# An antibody Fv against a heavy-metal-associated domain

The target is a heavy-metal-associated domain-containing protein from Bacillales, and the sequence shown may be a single domain of it. Its binding site consists mainly of two helices and the loops beside them.

Target sequence: MHTERISVTGMKDENDAKKVSKTLHNVWGIQQAEVSLQKGEALVSYDEKAASLVDFQQAIRDLGYEVAFAHDPFHADMK

Starting antibody Fv: VH: QVQLQQPGAELVKPGASVKLSCKASGYTFTDYDINWVKQRPGQGLEWIGNIYTSDGNTNYNERFKSKATLTVDTSSSTAYMQLSSLTSDDSAVYYCAREDQFSGIIDYWGQGTLVTVSA VL: EIVMTQAAPSVPVTPGESVSISCRSSKSSTSPYMISNLYWFLQRPGQSPQLLIYRVSNRHSGVPDRFSGSGSGTAFTLRISRVEAEDVGVYYCLQDFLEVATFGAGTKLELK

Predicted complex (target, then binder):
């Protein structure tokens, strides 16, 4: 079981967070998803034998949001 | 107890419009979204669309975009569907069903409104 | 838009027997992920639909454990062990993809 943080760009209000949350819950292998509008991020807990992080990232992109590059070691503190 | 209350029947004339109601009780209305479903006599279920109760955003089945208009009134915990330009093909039972806004689970249904379009 | 196929329009059964009802989802070749938001609903004669199974295999509260769901990818099965007379009705699958939901055509469970 893996828990990963995904940075999500383009969520403007709680309805956007709801759409992302619902979409993540629809991906095979998901166990739990929590979406924070304030942080611009989603936390996913999933069965790593059934899914990988790319699956959840692509589901967010397919909904029309972007997965931002948030954990680049060279840019981690540039915000 | 979660309830979605719908009128039992509506008799309408061809070419008219009708506005169907779905009154929620037993839960916080804006924590759940509302789906609408059509069932013609003796036939299966067709998804019409849903509406986000927090702000009124909608998603429609393409086949129903010109037929149905979904709205909500949060002060009365009521969702509405207006059907326009009614024909005999619109004669059906119309259900509302609630959907958890975060997980997407559709768990409770109204009893349905029978719409009869008759000259 | 996806298409949900329930190939059997009806299934006759004797009370006490077990039965399986199948549902198949159409599939896009472009997505790297599979969708688990697959429902089963029962509509008994004269009643509104009721939720039996969500997310392929999770029983809704109050649903007897003789109902079970399984499947993966695009093929899904509802199993009913030791069928009872109250199980008569039409069983619908539903799948939701990118904010659009689609029902299967339904499978009627009938007593012999």
């Amino acid at each position: 079981m893996h828990t990963e943080r995904i940075s999500v760009t383009g969520m403007k209000d709680e309805n956007d967070a709801k759409k992302v949350s619902k979409t993540l819950h629809n991906v095979w292998g998901i166990q739990q998803a929590e979406v924070s509008l304030q942080k611009g991020e989603a936390l996913v807990s999933y069965d790593e034998k059934a899914a990988s992080l790319v699956d959840f990232q692509q589901a967010i992109r397919d909904l029309g949001y972007e997965v931002a590059f948030a954990h680049d070691p060279f840019h981690a503190d540039m915000k | 107890q979660v309830q979605l209350q719908q009128p039992g029947a509506e008799l309408v004339k061809p070419g008219a419009s009708v506005k169907l109601s779905c009154k929620a009780s037993g839960y916080t209305f804006t924590d759940y979204d509302i789906n609408w479903v059509k069932q013609r006599p003796g036939q299966g279920l067709e998804w019409i669309g849903n509406i986000y109760t927090s702000d009124g955003n909608t998603n429609y089945n393409e086949r129903f975009k010109s037929k149905a208009t979904l709205t909500v009134d949060t002060s009365s915990s009521t969702a509405y569907m207006q059907l326009s330009s009614l024909t005999s093909d619109d004669s059906a039972v119309y259900y509302c069903a609630r959907e958890d806004q975060f997980s997407g689970i559709i768990d409770y249904w109204g009893q349905g409104t029978l719409v009869t379009v008759s000259a | 838009e996806i298409v949900m196929t329930q190939a059997a329009p009806s299934v006759p059964v004797t009370p006490g027997e077990s039965v399986s009802i199948s549902c198949r989802s159409s599939k896009s070749s472009t997505s790297p992920y599979m969708i688990s938001n697959l429902y089963w609903f029962l509509q008994r004669p004269g009643q509104s639909p009721q939720l039996l199974i969500y997310r392929v295999s999770n029983r809704h509260s109050g649903v007897p454990d003789r109902f079970s769901g399984s499947g993966s990818g695009t093929a899904f099965t509802l199993r009913i062990s030791r069928v009872e007379a109250e199980d008569v009705g039409v069983y619908y699958c539903l799948q939701d993809f990118l904010e659009v939901a689609t029902f299967g055509a339904g499978t009627k469970l009938e007593l012999k």

All structures and binding outcomes here come from computational prediction, not from measurement.

Antibody residues are marked HC (heavy chain) or LC (light chain), and unmarked residues belong to the target. Numbering runs sequentially along each chain, not by an antibody scheme. Each variant is compared with the baseline, the best design up to that point.

## The CDR-H3 loop

What does HC Gln101→Tyr do?

Prediction: Binding is essentially unchanged, so the baseline stays. The glutamine rests against Lys18. Tyrosine does the same and adds a hydrogen bond to the backbone of Glu14, but the extra bond brings no evident gain.

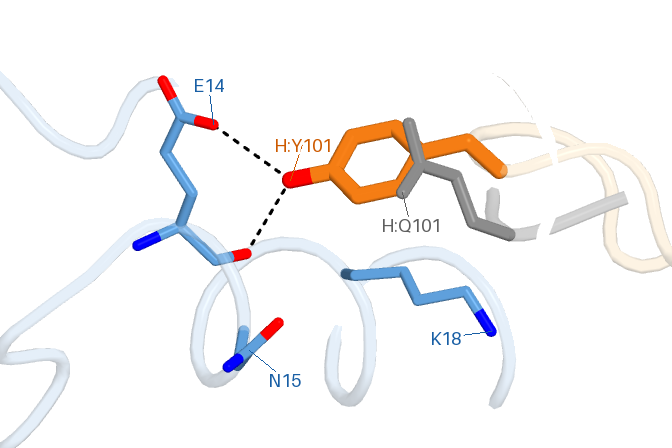
HC Gln101→Tyr near Glu14, Asn15 and Lys18, with the old side chain gray, the new one orange and target residues blue. In every panel, a dashed line is a polar contact in that particular model; the text counts only contacts that most of the models share.

How does HC Gln101→Ser fare?

Prediction: The variant is predicted to bind more tightly and becomes the baseline. Serine still touches Lys18, while the surrounding contacts rearrange. HC Asp33 moves its salt bridge from Lys18 to Lys22, HC Ser54 gains a hydrogen bond to Lys18, and LC Glu99 loses its bridge to Lys22. A small side chain may give the lysines room to find better partners.

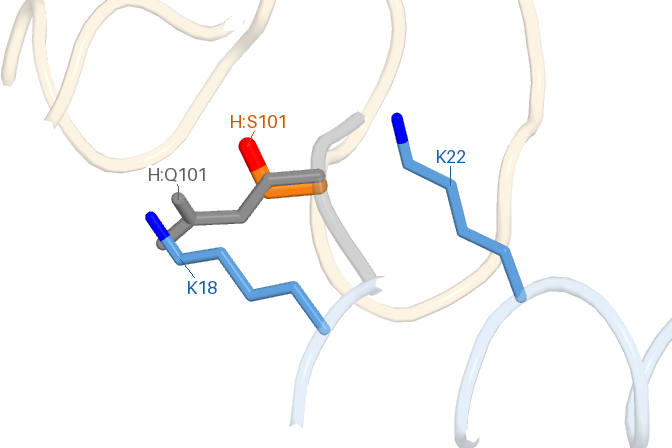
HC Gln101→Ser with Lys18 and Lys22.

What follows from HC Asp100→Glu?

Prediction: The calculation has no real preference, and the aspartate stays. It only grazes Lys22, and the longer glutamate finds no lasting contact. Lys22 trades HC Asp33 for LC Glu99, which stops packing on Lys19. One acidic partner apparently substitutes for another.

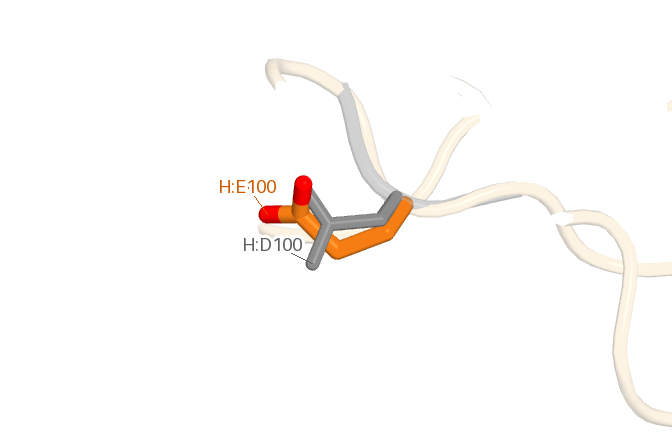
HC Asp100→Glu, with no target residue close enough to be drawn.

Does HC Ser103→Ala make a difference?

Prediction: The modelled interface holds steady, and the replacement is not kept. Serine and alanine each just brush His25, so the hydroxyl seems to contribute little.

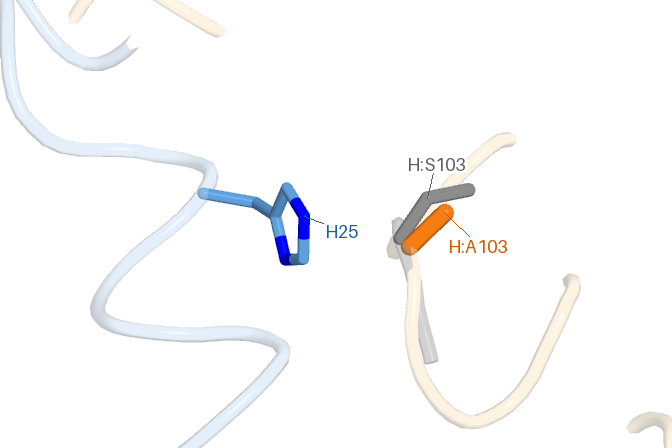
HC Ser103→Ala beside His25.

## CDR-L1, CDR-L2 and CDR-H1

What happens with LC Tyr33→Gly?

Prediction: Predicted binding is weaker, and the tyrosine remains. This CDR-L1 residue lies against Val27, Asp55, Gln58, Ala59 and Asp62, and hydrogen-bonds to Asp62. Glycine, with no side chain, keeps only faint contact with Val27 and Asp55. Leaving this broad patch uncovered is the likely cost.

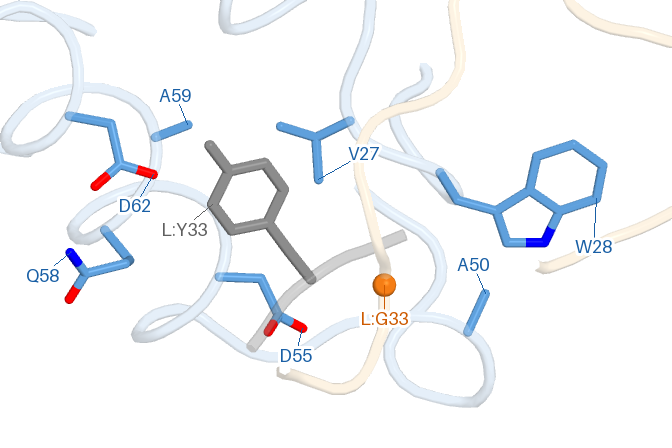
LC Tyr33→Gly with Val27, Trp28, Asp55, Gln58, Ala59 and Asp62.

How does the calculation judge LC Arg55→Tyr?

Prediction: The variant is disfavored and set aside. From CDR-L2, the arginine donates a hydrogen bond to the backbone of His25, near the end of a helix, where carbonyls are often free to accept one. Tyrosine packs on His25 without making that bond. The salt bridge from HC Asp33 to Lys22 also disappears, so either loss could contribute.

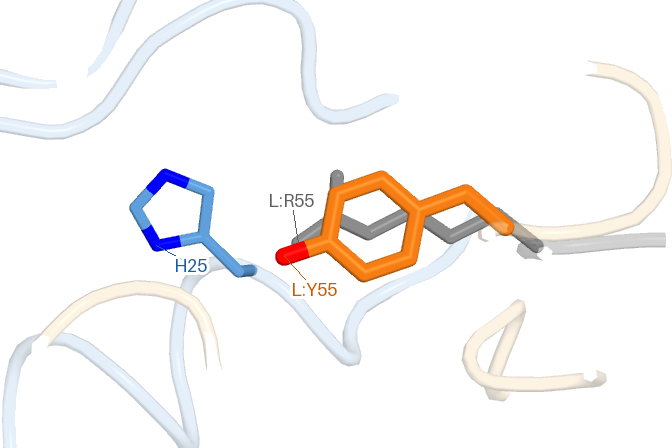
LC Arg55→Tyr beside His25.

What is the effect of LC Tyr33→Phe?

Prediction: The modelled interface deteriorates, so the baseline stands. Phenylalanine still covers Asp55, Gln58 and Ala59, but loses the packing on Val27 and Asp62 as well as the hydrogen bond. LC Glu99 also comes away from Lys19. Removing the hydroxyl evidently changes how the ring sits, so the result cannot be assigned to the hydrogen bond alone.

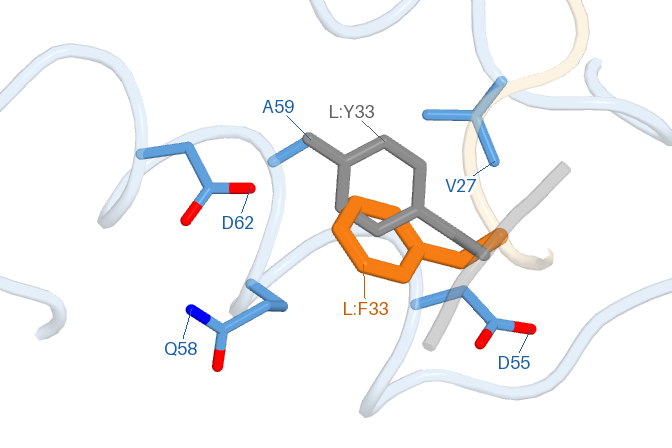
LC Tyr33→Phe with Val27, Asp55, Gln58, Ala59 and Asp62.

Where does HC Asp33→Trp lead?

Prediction: This variant is predicted to bind more weakly and is dropped. The CDR-H1 aspartate forms a salt bridge with Lys22, whereas tryptophan makes no steady target contact. LC Asp96 takes over Lys22, but HC Tyr52 leaves Asn15, HC Ser54 loses its bond to Lys18, and HC Asp55 moves away from Asp13. The bulky ring probably disturbs neighboring CDR-H2 besides removing a useful charge.

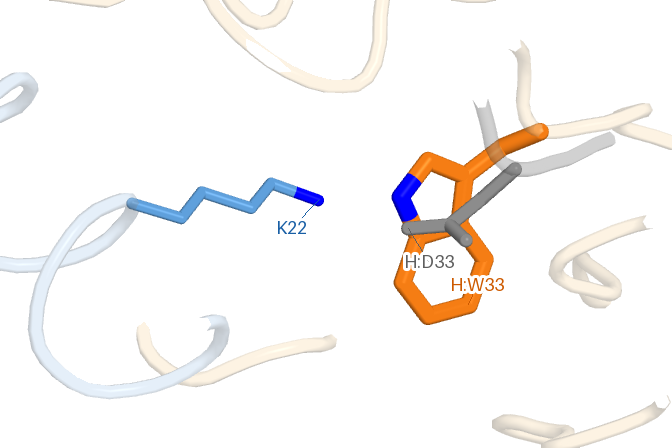
HC Asp33→Trp with Lys22.

What about LC Arg55→Ile?

Prediction: Binding is computed to be weaker, and the arginine stays. Isoleucine is shorter, cannot donate a side-chain hydrogen bond, and has no sustained contact with the target. Both replacements here forfeit the bond to the His25 backbone, which suggests that this position needs a donor with the right reach.

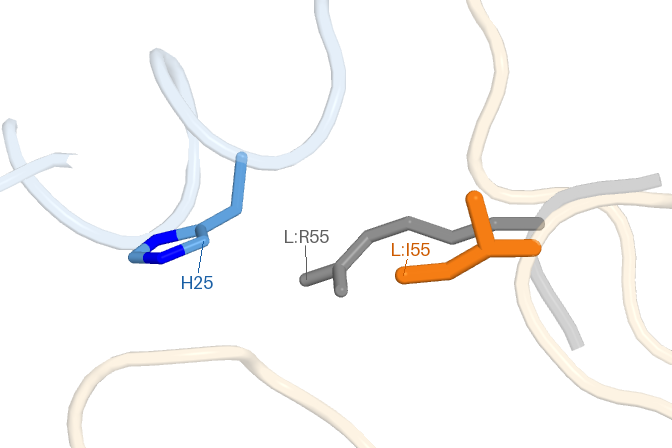
LC Arg55→Ile beside His25.

What comes of LC Met34→Leu?

Prediction: The two designs come out about level, so methionine is retained. Both residues pack on Trp28 and share a backbone-to-backbone hydrogen bond with it, so either hydrophobic side chain seems adequate. New hydrogen bonds from HC Ser54 to Asn15 and from LC Asp96 to Asn26 bring no clear benefit.

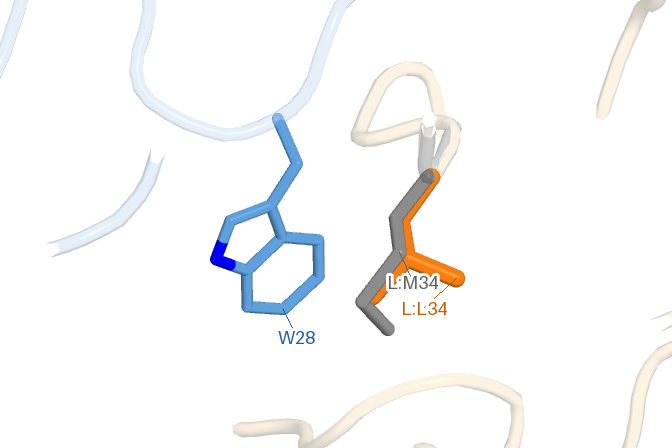
LC Met34→Leu beside Trp28.

## CDR-L3 and CDR-H2

How does LC Leu98→Val turn out?

Prediction: The modelled interface improves, and this variant is the new baseline. The CDR-L3 leucine packs on the charged Asp62. In a shifted pose, valine nestles among Lys19, Lys22, Thr23 and Leu63, and LC Asp96 gains a hydrogen bond to Asn26 involving the backbone. The compact side chain probably fits better between the helices, where Leu63 and the lysines' carbon chains offer nonpolar surface.

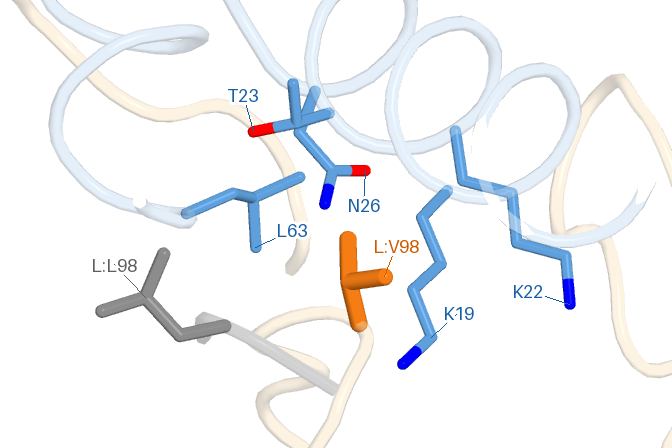
LC Leu98→Val with Lys19, Lys22, Thr23, Asn26 and Leu63, the old binder laid onto the new pose.

What does LC Glu99→Phe bring?

Prediction: Predicted binding is much weaker, and the glutamate is kept. In the current baseline it packs on Lys19 and Leu63 and forms a salt bridge with Lys19. Phenylalanine retains only Leu63. The pose shifts, separating LC Val98 from Lys19, HC Tyr52 from Lys18 and HC Asn57 from Asn15. New contacts with Lys18, Asn15 and Asn26 do not compensate. Pairing with Lys19 likely helps hold the whole arrangement in place.

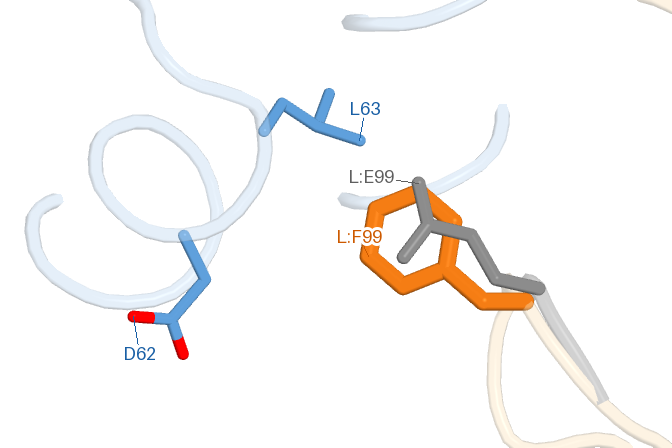
LC Glu99→Phe with Asp62 and Leu63, the old binder laid onto the new pose.

How does the interface respond to HC Asp55→Arg?

Prediction: The calculation strongly disfavors it, leaving the baseline as it is. This CDR-H2 aspartate sits close to the like-charged Asp13, yet arginine forms no salt bridge there and packs on Asn15 instead. HC Asp33 switches from Lys22 to Lys18, HC Ser101 bonds to Lys18, and LC Asp96 picks up Lys22. These exchanges do not readily explain so large a drop. A positive charge may simply be unwelcome near the lysine-rich helix.

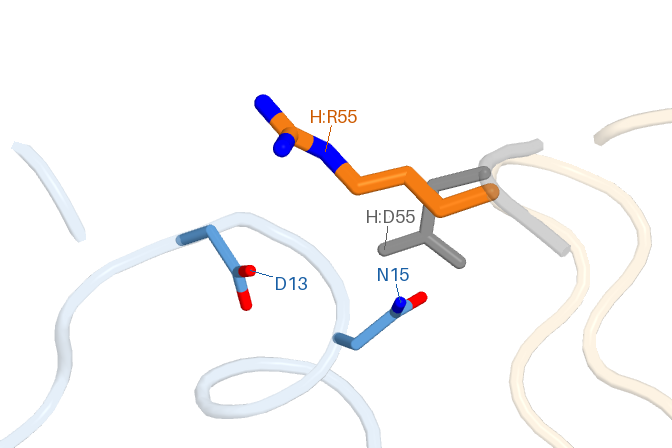
HC Asp55→Arg with Asp13 and Asn15.

## Around CDR-L1 and the heavy-chain loops

What is the outcome of LC Ile35→Leu?

Prediction: Predicted binding is stronger, and leucine is carried forward. In the baseline, the CDR-L1 isoleucine only skims Asn26 and Trp28, while leucine settles against Asn26. The two are the same size, so the gain probably comes from shape, with leucine branching farther from the backbone.

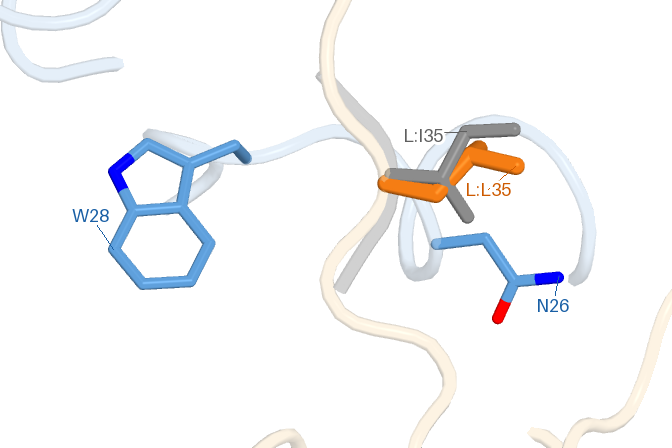
LC Ile35→Leu with Asn26 and Trp28.

What results from LC Tyr33→Val?

Prediction: Modelled binding barely changes, and tyrosine stays. Valine keeps the packing on Val27, Asp55, Gln58 and Ala59 but gives up Asp62, while LC Pro32 loses touch with Gln58. The hydrogen bond to Asp62 therefore looks dispensable here. Packing on Val27, which glycine and phenylalanine both give up, may matter more, although those variants start from an earlier baseline.

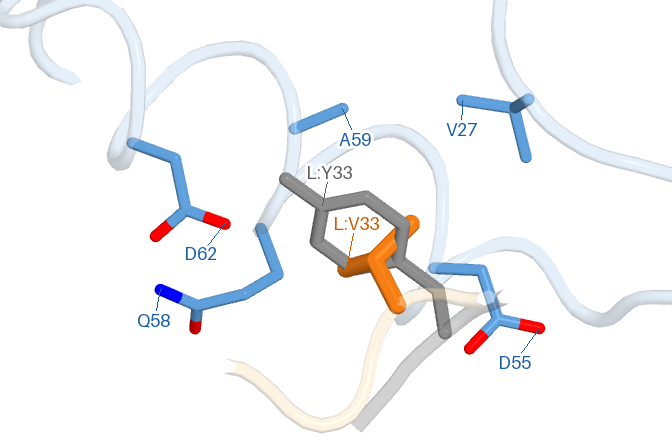
LC Tyr33→Val with Val27, Asp55, Gln58, Ala59 and Asp62.

How does HC Phe102→Trp compare?

Prediction: The variant is favored by the calculation and becomes the baseline. In CDR-H3, phenylalanine packs on Lys18 and Ser21, and tryptophan extends that coverage to Glu14 and Ala17. Hydrogen bonds involving the backbone persist with Ser21 and His25, though the backbone-to-backbone bond with Lys22 goes. The larger ring's spread along the helix plausibly outweighs that loss.

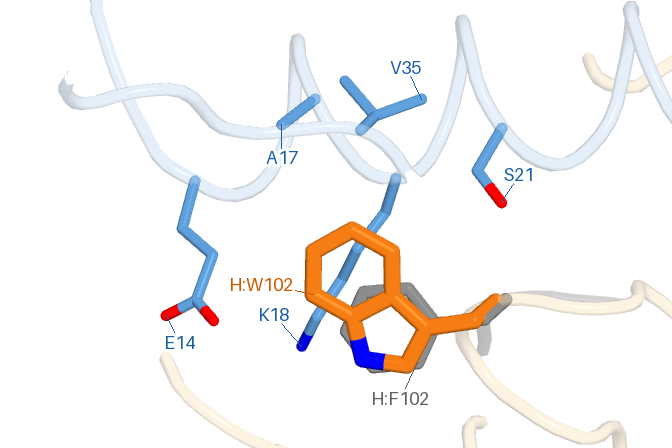
HC Phe102→Trp with Glu14, Ala17, Lys18, Ser21 and Val35.

What happens on making HC Tyr52→Arg?

Prediction: The modelled interface deteriorates sharply, and the variant is discarded. The CDR-H2 tyrosine lies across Asn15, Lys18, Lys19 and Lys22 and hydrogen-bonds to Lys22. Arginine keeps only Asn15. HC Asp33 also loses Lys22, LC Val98 loses Lys19, and LC Ser72 loses Trp28, despite new bonds elsewhere to Lys18 and Lys22. An aromatic ring can lie along lysine side chains, whereas arginine is probably repelled by them.

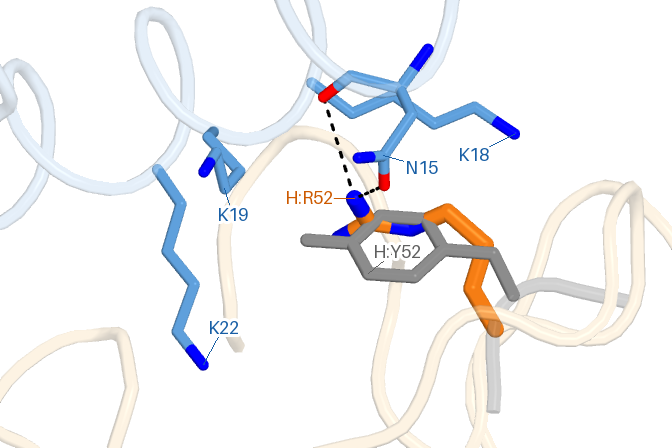
HC Tyr52→Arg with Asn15, Lys18, Lys19 and Lys22.

What does LC Pro32→Arg change?

Prediction: The calculation rates it about the same, so proline stays. Both side chains touch Gln58 from CDR-L1. Arginine adds a salt bridge to Asp62, but LC Tyr33 stops packing on that residue, and the two changes may cancel.

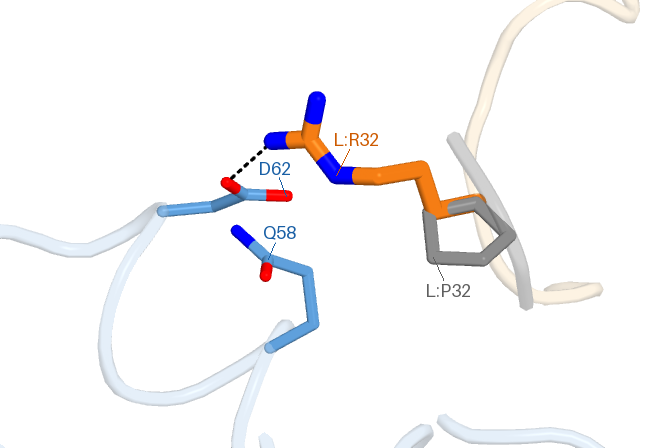
LC Pro32→Arg with Gln58 and Asp62.

## The resulting design

The best design carries HC Gln101→Ser, LC Leu98→Val, LC Ile35→Leu and HC Phe102→Trp. It is predicted to bind much more tightly than the starting Fv, and its interface is modelled with confidence.

Final sequence: VH: QVQLQQPGAELVKPGASVKLSCKASGYTFTDYDINWVKQRPGQGLEWIGNIYTSDGNTNYNERFKSKATLTVDTSSSTAYMQLSSLTSDDSAVYYCAREDSWSGIIDYWGQGTLVTVSA VL: EIVMTQAAPSVPVTPGESVSISCRSSKSSTSPYMLSNLYWFLQRPGQSPQLLIYRVSNRHSGVPDRFSGSGSGTAFTLRISRVEAEDVGVYYCLQDFVEVATFGAGTKLELK

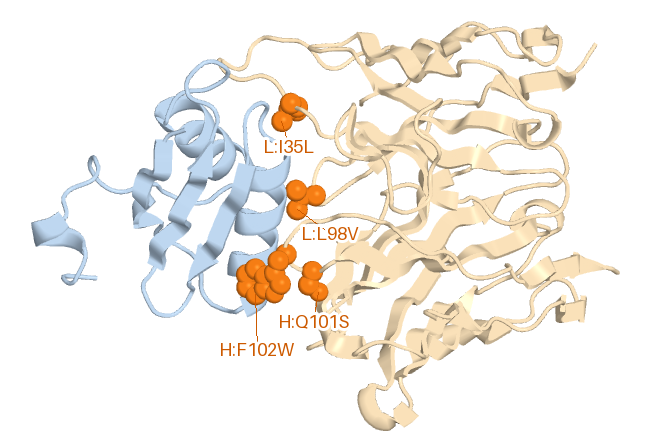
The whole final complex, with the target pale blue, the binder pale orange and side chains that differ from the start as orange spheres.

## What this target wants from a binder

Along the helix bearing Lys18, Lys19 and Lys22, the predictions favor acidic partners and aromatic cover. HC Asp33 and HC Glu99 pair with Lys22, LC Glu99 pairs with Lys19, and HC Tyr52 lies across the lysines. A large ring suits HC position 102, with a small serine beside it at 101. Between the helices, a compact valine is preferred to leucine at LC position 98.

Around His25 to Trp28, the predictions favor backbone hydrogen bonds and well-shaped hydrophobic side chains. LC Arg55 bonds to the His25 backbone, LC Leu35 and LC Ser36 engage Asn26, and methionine or leucine at LC position 34 rests on Trp28. LC position 33 appears to need a side chain that covers Val27 along with the adjacent helix, as tyrosine and valine do.

The calculation most strongly disfavors arginine at HC positions 52 and 55, even though the latter removes a like-charge pairing, and phenylalanine in place of LC Glu99. Tryptophan at HC position 33, glycine or phenylalanine at LC position 33, and tyrosine or isoleucine at LC position 55 are also disfavored. An added hydrogen bond or salt bridge does not by itself ensure stronger predicted binding: the favored replacements here are all uncharged and seem to work through size and shape.